# Reshaping a nanobody against a bacterial thioesterase

Our target was a bacterial thioesterase, an enzyme that hydrolyses thioester bonds. The site lay mainly along a helix near its N-terminus and the flanking loops.

Target sequence: MFNSKVTIKSLNKLRNNMVGHVGIEFLEVSEGFIKASMPVDERTTQPFGLLHGGASVVLAETLCSVGALLHIDQEDQVAVGQEINANHIKSVKNGLVYGEAKAIHMGKKTHVWETRIVDEENQLICISRMTVAIITKKK

Starting nanobody: QVQLQESGGGLVQAGGSLRLSCAASGSTFSIVSMGWYRQAPGKQRELVAVIVGGMIDYADSVKGRFTISRDNAKNTVYLQMDSLRPEDTAVYYCNALTSDKPPIEYWGQGTQVTVSS

In silico complex, binder last:
Amino acid sequence: MFNSKVTIKSLNKLRNNMVGHVGIEFLEVSEGFIKASMPVDERTTQPFGLLHGGASVVLAETLCSVGALLHIDQEDQVAVGQEINANHIKSVKNGLVYGEAKAIHMGKKTHVWETRIVDEENQLICISRMTVAIITKKK
Amino acid sequence: QVQLQESGGGLVQAGGSLRLSCAASGSTFSIVSMGWYRQAPGKQRELVAVIVGGMIDYADSVKGRFTISRDNAKNTVYLQMDSLRPEDTAVYYCNALTSDKPPIEYWGQGTQVTVSS
């Protein structure tokens, strides 16, 4: 049920929210896969100038939520975050980080997505897993 | 080929409401996003509201006052504009983006909205 019509250009029109505020830019979308970048700068750093671990979670949450939404019947269903966890592996001071989310499980009631976030040298900085609840809309 | 026809613009007093409509015709199956932009005299065209694959976003200046919606059966998108202010005065353009590679962007001819104080 992947919505293959959605393009990166169309996804990146959705800027006036947290995604745009932290500078997330979508780079690739396909069945079971979604990729984006996020800057490491004053929008996303903690007081000592390192990438905030919470910013990495915003990136992971965004990728998994959008990914799940693109794989459901949005006329009849909504995708709602249920749980997210993350392990922060490496600190980053500047540049960009890249998140790749892959669907591990896409069931009728739940999705499980895994996000790997890497720096510009492709070193792992965060690994995250998110459970998304798929809920039938009321009329 | 997609054609976009706007309607619903006009003159209204501050605090009033207008509802814009944009009907799409032609090859509408390929449309992945529809939305509204506006351009005031001497200003750059700016995004007002957009629907992408069921996801909706608004410019900060209109959040809580404007509502975008879509009637899939009529291939029509609407912009309900409430609590209008003089700074909302602009030409409002309907926009559609297709799933083509590269994506094709279509614009309506625009409809004038004038909010008097």
């Amino acid at each position: 049920m992947f919505n293959s019509k959605v393009t990166i250009k169309s996804l990146n029109k959705l800027r006036n929210n947290m995604v745009g505020h932290v500078g997330i830019e979508f780079l690739e979308v396909s069945e079971g896969f979604i990729k984006a970048s996020m800057p490491v700068d004053e929008r996303t750093t903690q007081p000592f100038g390192l990438l905030h671990g919470g910013a990495s979670v915003v990136l992971a949450e965004t990728l998994c939520s959008v990914g799940a939404l693109l794989h459901i019947d949005q006329e009849d269903q909504v995708a709602v975050g249920q749980e997210i966890n993350a392990n922060h592996i490496k600190s980053v001071k500047n540049g960009l980080v890249y998140g790749e989310a892959k669907a591990i499980h896409m069931g009728k009631k739940t999705h499980v997505w895994e996000t790997r976030i890497v720096d510009e040298e492709n070193q792992l900085i965060c690994i995250s897993r998110m459970t998304v609840a798929i809920i039938t809309k009321k009329k | 080929q997609v054609q976009l026809q706007e309607s619903g613009g006009g003159l209204v007093q501050a605090g009033g409401s207008l509802r814009l409509s944009c009907a799409a015709s032609g090859s509408t199956f390929s449309i992945v996003s529809m939305g509204w932009y506006r351009q005031a005299p001497g200003k750059q065209r700016e995004l007002v509201a957009v629907i992408v694959g069921g996801m909706i976003d608004y410019a900060d200046s209109v959040k809580g006052r404007f509502t975008i919606s879509r009637d899939n059966a009529k291939n029509t998108v609407y912009l309900q504009m409430d609590s209008l202010r003089p700074e909302d005065t602009a030409v409002y353009y309907c926009n559609a983006l297709t799933s083509d590679k590269p994506p094709i962007e279509y614009w309506g001819q625009g409809t004038q909205v004038t909010v008097s104080s």

Residues are numbered sequentially along each chain, not by an antibody scheme. The target helix presented Lys9, Ser10, Lys13 and Leu14, with Lys5 at one end, Asn16 at the other, and Leu69, Gln74 and Glu75 nearby.

All structures and effects here came from computation, and none was measured experimentally. Each round modified the parent sequence, meaning the best nanobody so far.

## Asp57 to Phe, Ala59 to Gly

We began in CDR2, where Asp57 lay against target Leu14 and hydrogen-bonded to the target's Arg15–Asn17 loop, while Ala59 grazed target Asn16. Substituting Phe and Gly was predicted to be severely damaging. No reliable pose emerged, but a phenyl ring cannot make aspartate's hydrogen bonds, which may have mattered.

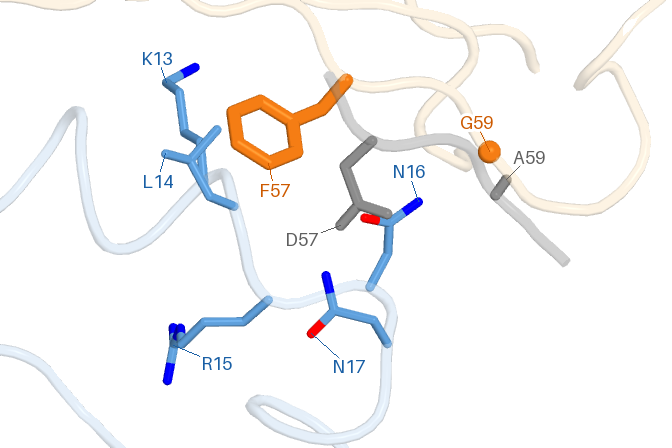
Asp57 to Phe and Ala59 to Gly, with old side chains gray, new ones orange and target Lys13 through Asn17 blue. Dashes in these pictures mark polar contacts in a single prediction; the description keeps to bonds found in a majority of the models.

## Phe29 to Gln, Val52 to His, Pro103 to Asn

Phe29's backbone bonded to target Lys5, Val52 rested on target Ser10 and Leu14, and Pro103 met target Lys9. Making all three polar was predicted to be very damaging. The binding geometry became uncertain, perhaps because nonpolar contact with the helix was lost.

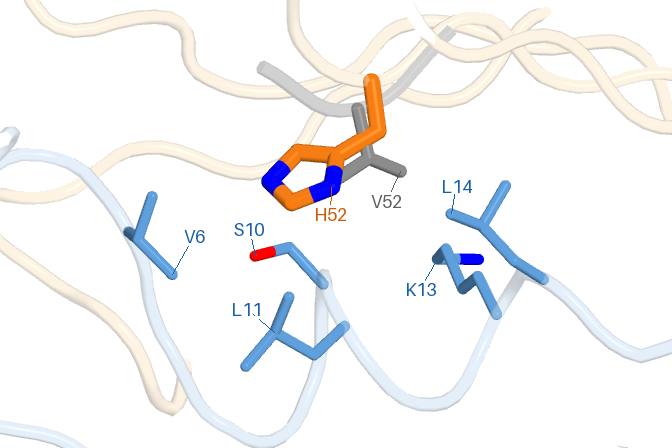
Val52 to His beside target Ser10, Lys13 and Leu14.

## Val32 to Phe, Gly54 to Lys, Asp57 to Asn

In CDR1, Val32 touched target Lys5 and Val6. In CDR2, Gly54 brushed target Gln74, and Asp57 held the target's Asn16 loop. These substitutions were predicted to be advantageous, and all entered the parent sequence.

Phe32 extended to target Asn3, while Lys54 lay along target Gln74 and formed a salt bridge with target Glu75. Asn57 kept the hydrogen bonds to the target backbone at Arg15 and Asn16, though not the bond to Asn17. Elsewhere, binder Glu105 gained a salt bridge to target Lys9, and binder Phe29 and Gly53 lost their backbone bonds. Broader packing and charge pairing probably outweighed the losses, although no substitution was tested alone.

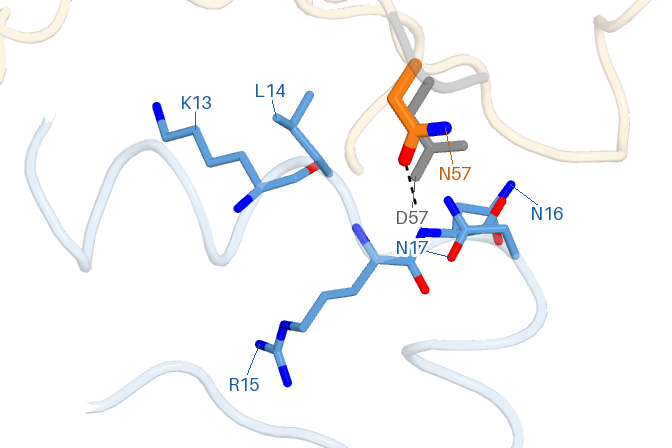
Asp57 to Asn beside target Leu14 through Asn17.

## Leu97 to Ile, Ser99 to Arg, Glu105 to Tyr

Over in CDR3, Leu97 covered target Lys9 and Ser10, Ser99 met target Lys5, and Glu105 paired with target Lys9 and Lys13. This round was predicted to be strongly damaging and gave no dependable structure. Removing an acid and adding a base plausibly suited this lysine-rich surface poorly.

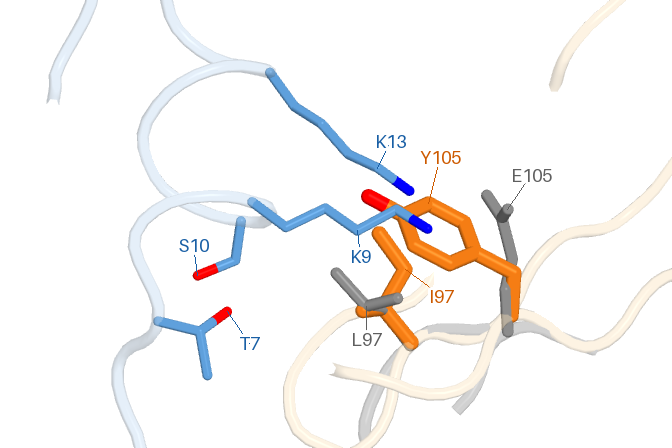
Glu105 to Tyr and Leu97 to Ile, overlaid on the earlier pose near target Lys9, Ser10 and Lys13.

## Asn57 to Thr, Leu97 to Phe

Binder Asn57 bonded to the target's loop backbone, and Leu97 sat against target Lys9 and Ser10. The pair of replacements was predicted to be highly damaging. Without a trustworthy pose, we could only suspect that threonine fell short of the loop or that phenylalanine crowded the helix.

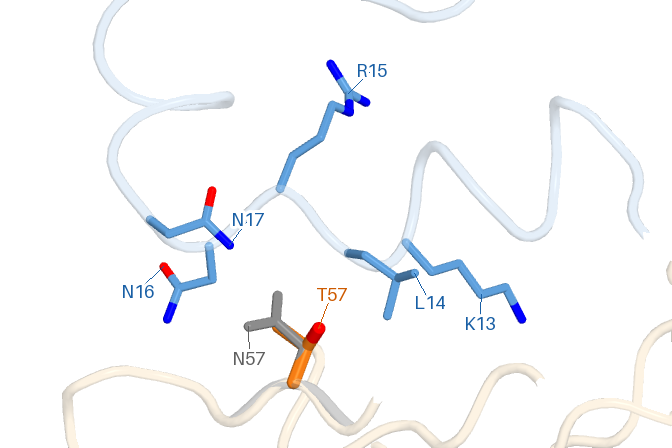
Asn57 to Thr, overlaid on the earlier pose near target Arg15 and Asn16.

## Val52 to Arg, Met55 to Gln, Asn57 to Ile

All three CDR2 residues touched target Leu14, with Met55 also reaching target Leu69. The predicted effect was severely damaging, and the nanobody could not be placed with confidence. The chemistry seemed inverted, with polar groups facing leucines and a hydrocarbon facing the loop backbone.

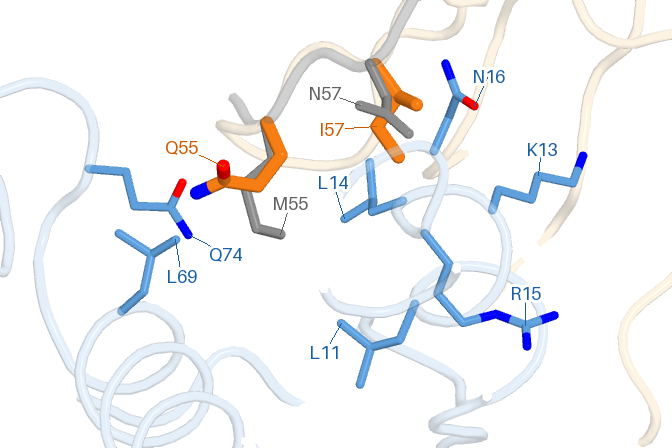
Asn57 to Ile and Met55 to Gln, overlaid on the earlier pose near target Leu14, Asn16 and Leu69.

## Phe32 to Val, Asn57 to Ser

Phe32, which covered target Asn3, Lys5 and Val6, returned to valine, while the loop-binding Asn57 became serine. Together they were predicted to be very damaging. No clear arrangement resulted, but shorter side chains may have loosened both ends of the site.

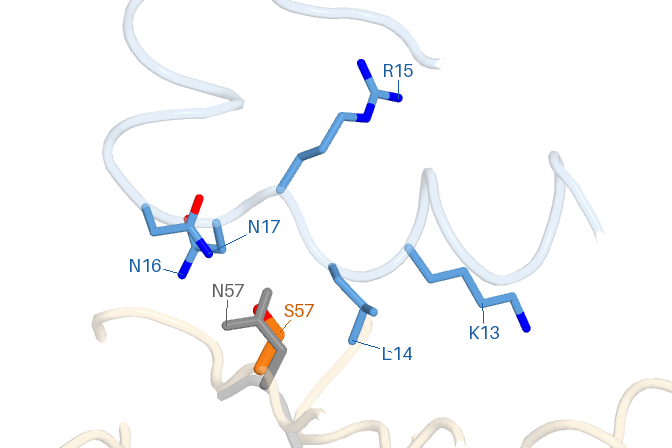
Asn57 to Ser beside target Leu14, Arg15 and Asn16.

## Met55 to Phe, Leu97 to Glu

Met55 spanned target Leu14 and Leu69, and Leu97 leaned on target Lys9 and Ser10. Introducing a ring and an acid was predicted to be damaging. The pose was unresolved. Glutamate may have sacrificed useful packing despite the nearby lysines, or the rigid ring may have fitted less well than flexible methionine.

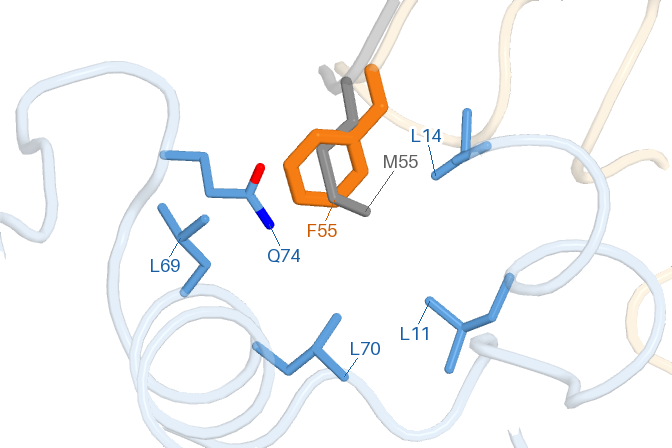
Met55 to Phe among target Leu11, Leu14, Leu69 and Leu70.

## Ile56 to Trp, Asn57 to Leu, Glu105 to Tyr

Ile56 only skimmed target Leu14, whereas Asn57 bonded to the target loop and Glu105 paired with target Lys9 and Lys13. This combination was predicted to be strongly damaging. There was no credible complex to inspect, but leucine lacks asparagine's amide and tyrosine lacks glutamate's charge, so lost polar anchors were a likely cause.

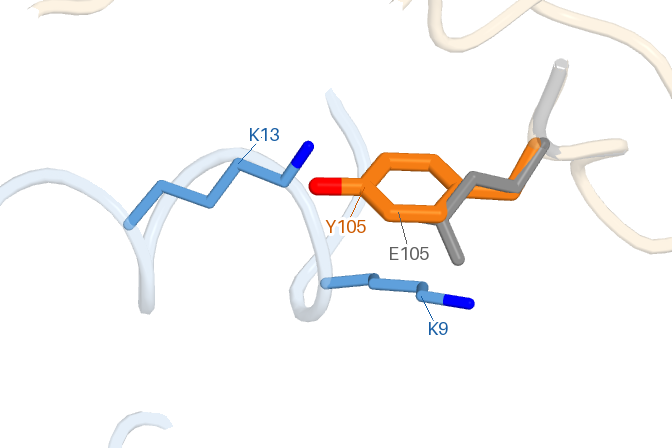
Glu105 to Tyr, overlaid on the earlier pose near target Lys9 and Lys13.

## Ser33 to Trp, Val50 to Asp, Asn57 to Phe

Ser33 lightly touched target Ser10 and Lys13, Val50 pressed against that lysine, and Asn57 held the adjoining loop. Replacing them was predicted to be severely damaging, leaving the geometry in doubt. The large rings may have lacked room, and burying aspartate can be costly even beside a lysine.

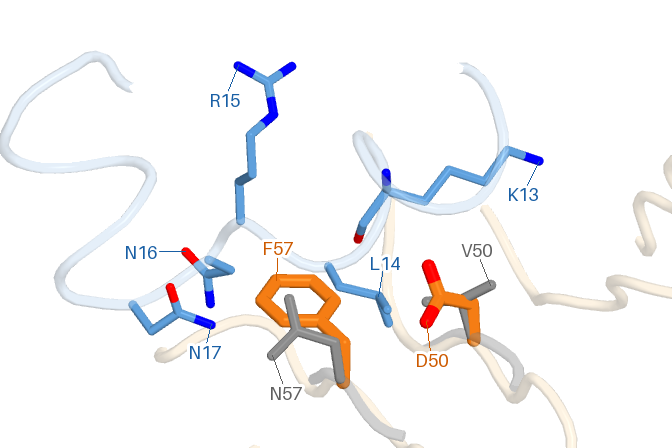
Asn57 to Phe and Val50 to Asp, overlaid on the earlier pose near target Lys13 through Asn17.

## Lys54 to Gly, Asn57 to Ser

Lys54 paired with target Glu75, and Asn57 bonded to the backbone of target Arg15 and Asn16. Shortening both was predicted to be damaging.

Gly54 merely brushed target Gln74, and Ser57 kept only its contact with target Leu14. Gains elsewhere, including a restored bond from binder Phe29's backbone to target Lys5, apparently could not replace the salt bridge and loop bonds.

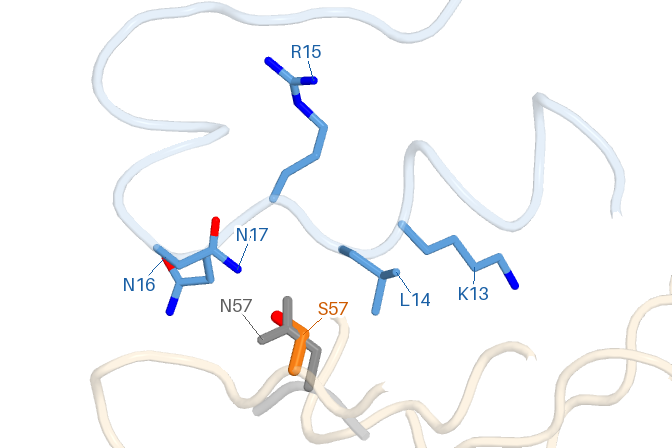
Asn57 to Ser with target Lys13 through Asn17.

## Phe29 to Ser, Ser99 to Gly, Pro103 to Asp

In the parent sequence, Phe29 scarcely reached target Lys5, Ser99 rested on it, and Pro103 lay against target Lys9. This set was predicted to be advantageous and was carried forward.

The backbones of Ser29 and Asp103 hydrogen-bonded to target Lys5 and Lys9, respectively, while Gly99 made only glancing contact. Binder Phe32 and Ser33 engaged target Ser10, and Lys54's backbone bonded to target Gln74. Greater flexibility may have let CDR3 settle, and an added acid probably suited the target's lysines, but these contributions could not be separated.

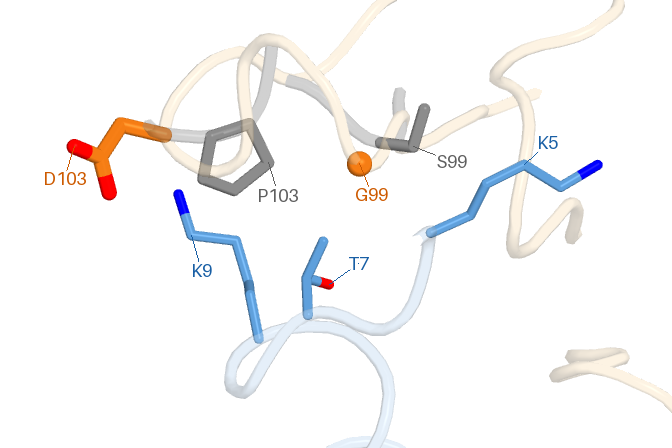
Ser99 to Gly and Pro103 to Asp near target Lys5, Thr7 and Lys9.

## Ser33 to Thr, Leu97 to Thr

Ser33 now hydrogen-bonded to target Ser10, and Leu97 covered target Lys9, Ser10 and Lys13. Threonine at both positions was predicted to be damaging. Each hardly touched the helix, and binder Tyr37 lost its hydrogen bond to target Lys13. Threonine probably lacked leucine's reach at 97, while its extra methyl may have disturbed the fit at 33.

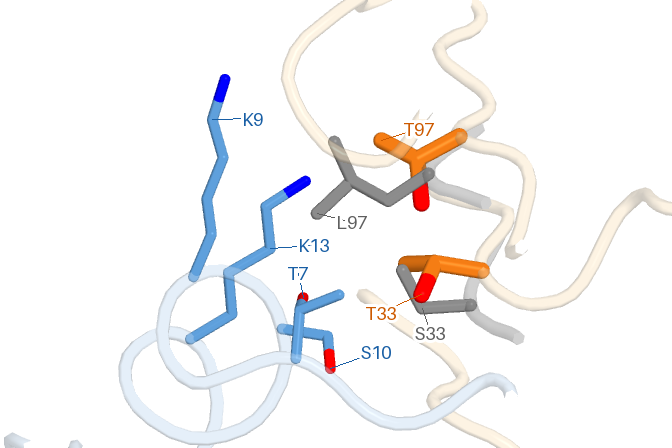
Leu97 to Thr and Ser33 to Thr near target Lys9, Ser10 and Lys13.

## Ala59 to Ile, Gly99 to Ile, Pro102 to Thr

Ala59 grazed target Asn16, Gly99 skimmed target Lys5 and Thr7, and Pro102 rested on that threonine. The substitutions were predicted to be highly damaging. No convincing pose remained, and such light original contacts explained little, though added bulk or a reshaped CDR3 may have been responsible.

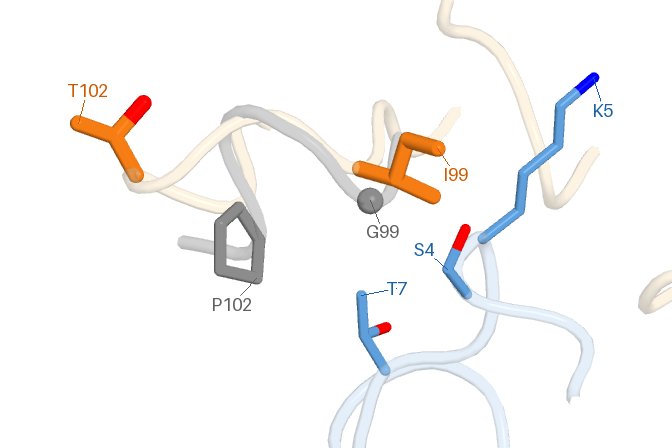
Gly99 to Ile and Pro102 to Thr near target Ser4, Lys5 and Thr7.

## Phe32 to Trp, Val52 to Leu, Asn57 to Ala

Phe32 nestled between the target's N-terminal residues and its Leu70, Val52 met target Ser10 and Leu14, and Asn57 held the target loop. Enlarging the first two and trimming the third was predicted to be very damaging. Placement was unreliable, leaving both crowding and lost hydrogen bonds as possible causes.

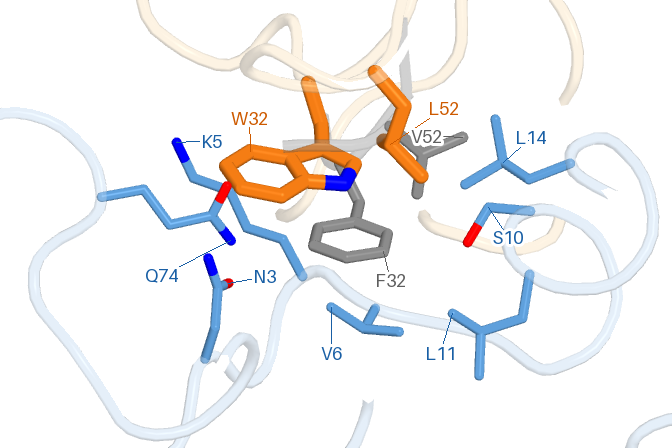
Phe32 to Trp and Val52 to Leu near target Val6, Ser10 and Leu14.

## Thr98 to Ser, Asp100 to Glu

In CDR3, Thr98 brushed target Lys5 and Thr7, and Asp100 had no consistent partner. These conservative substitutions were predicted to be advantageous and joined the parent sequence.

Ser98 only grazed target Lys5, and Glu100 target Thr7. Binder Asp103 gained packing and a hydrogen bond with that threonine as Pro102 left it, while binder Phe32 and Ser33 lost their hold on target Ser10. The loop may have shifted favorably, but the contacts did not clearly explain the gain.

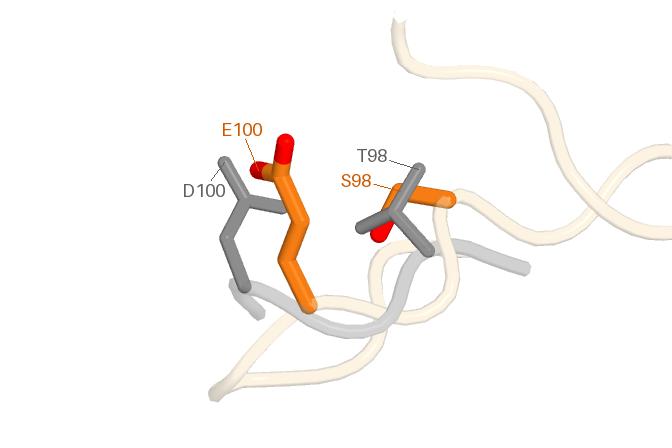
A close view of Thr98 to Ser and Asp100 to Glu.

## Ser33 to Asn, Met55 to Thr, Tyr58 to Asn

Ser33 lightly touched target Ser10, Met55 bridged target Leu14 and Leu69, and Tyr58's backbone bonded to target Asn16. This round was predicted to be strongly damaging. Asn33 gained a hydrogen bond to target Ser10 and Asn58 kept the backbone bond, but Thr55 no longer reached target Leu69. Losing that hydrophobic bridge may have outweighed the new bond.

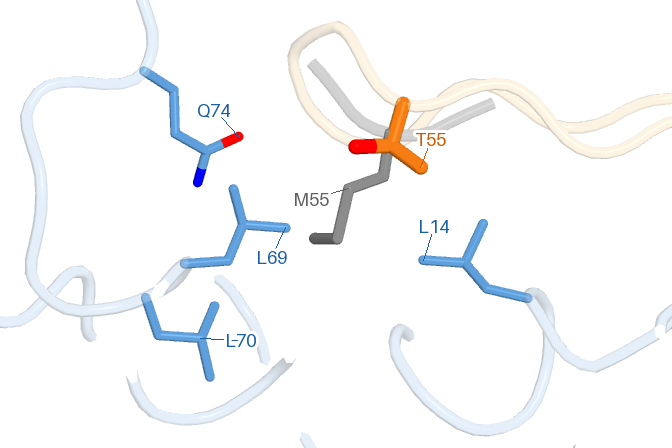
Met55 to Thr near target Leu14, Leu69 and Leu70.

## The resulting design and the target's preferences

The best design was predicted to be far better than the start. It combined Phe29 to Ser, Val32 to Phe, Gly54 to Lys, Asp57 to Asn, Thr98 to Ser, Ser99 to Gly, Asp100 to Glu and Pro103 to Asp.

Final sequence: QVQLQESGGGLVQAGGSLRLSCAASGSTSSIFSMGWYRQAPGKQRELVAVIVGKMINYADSVKGRFTISRDNAKNTVYLQMDSLRPEDTAVYYCNALSGEKPDIEYWGQGTQVTVSS

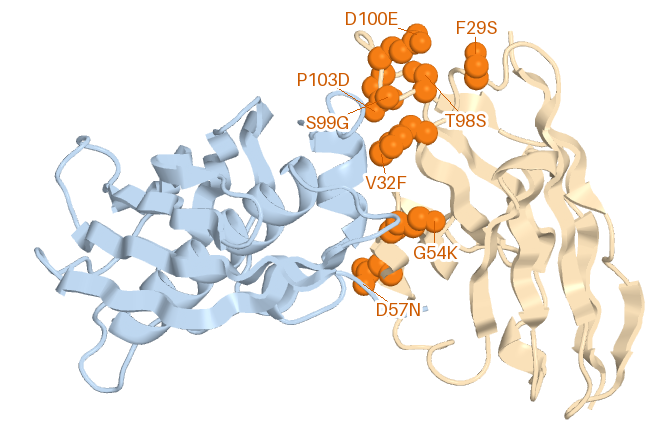
The final complex, with the target pale blue, the binder pale orange and substituted side chains as orange spheres.

Its modelled interface was only moderately confident, and substitutions always came in groups, so lessons about single positions remain inferences.

The predictions favored an aliphatic centre, with binder Val50, Val52, Met55 and Leu97 covering the target helix and Met55 reaching target Leu69. Around it they favored complementary polar groups: binder Glu105, Tyr37 and Asn95 at target Lys13, Asp103 at target Thr7 and Lys9, and Lys54 at target Glu75. At one end, the binder's Phe32 ring and Ser29 backbone met the target's N-terminal loop. At the other, the target's Asn16 loop was best served by a compact hydrogen-bonding side chain at binder position 57, Asn or Asp, supported by Asp60 and the Tyr58 backbone.

The predictions disfavored every combination that put another residue at binder position 57, enlarged Ser33 or Val52, replaced Met55 or Leu97, added bulk at 99, or traded Glu105's charge for a ring.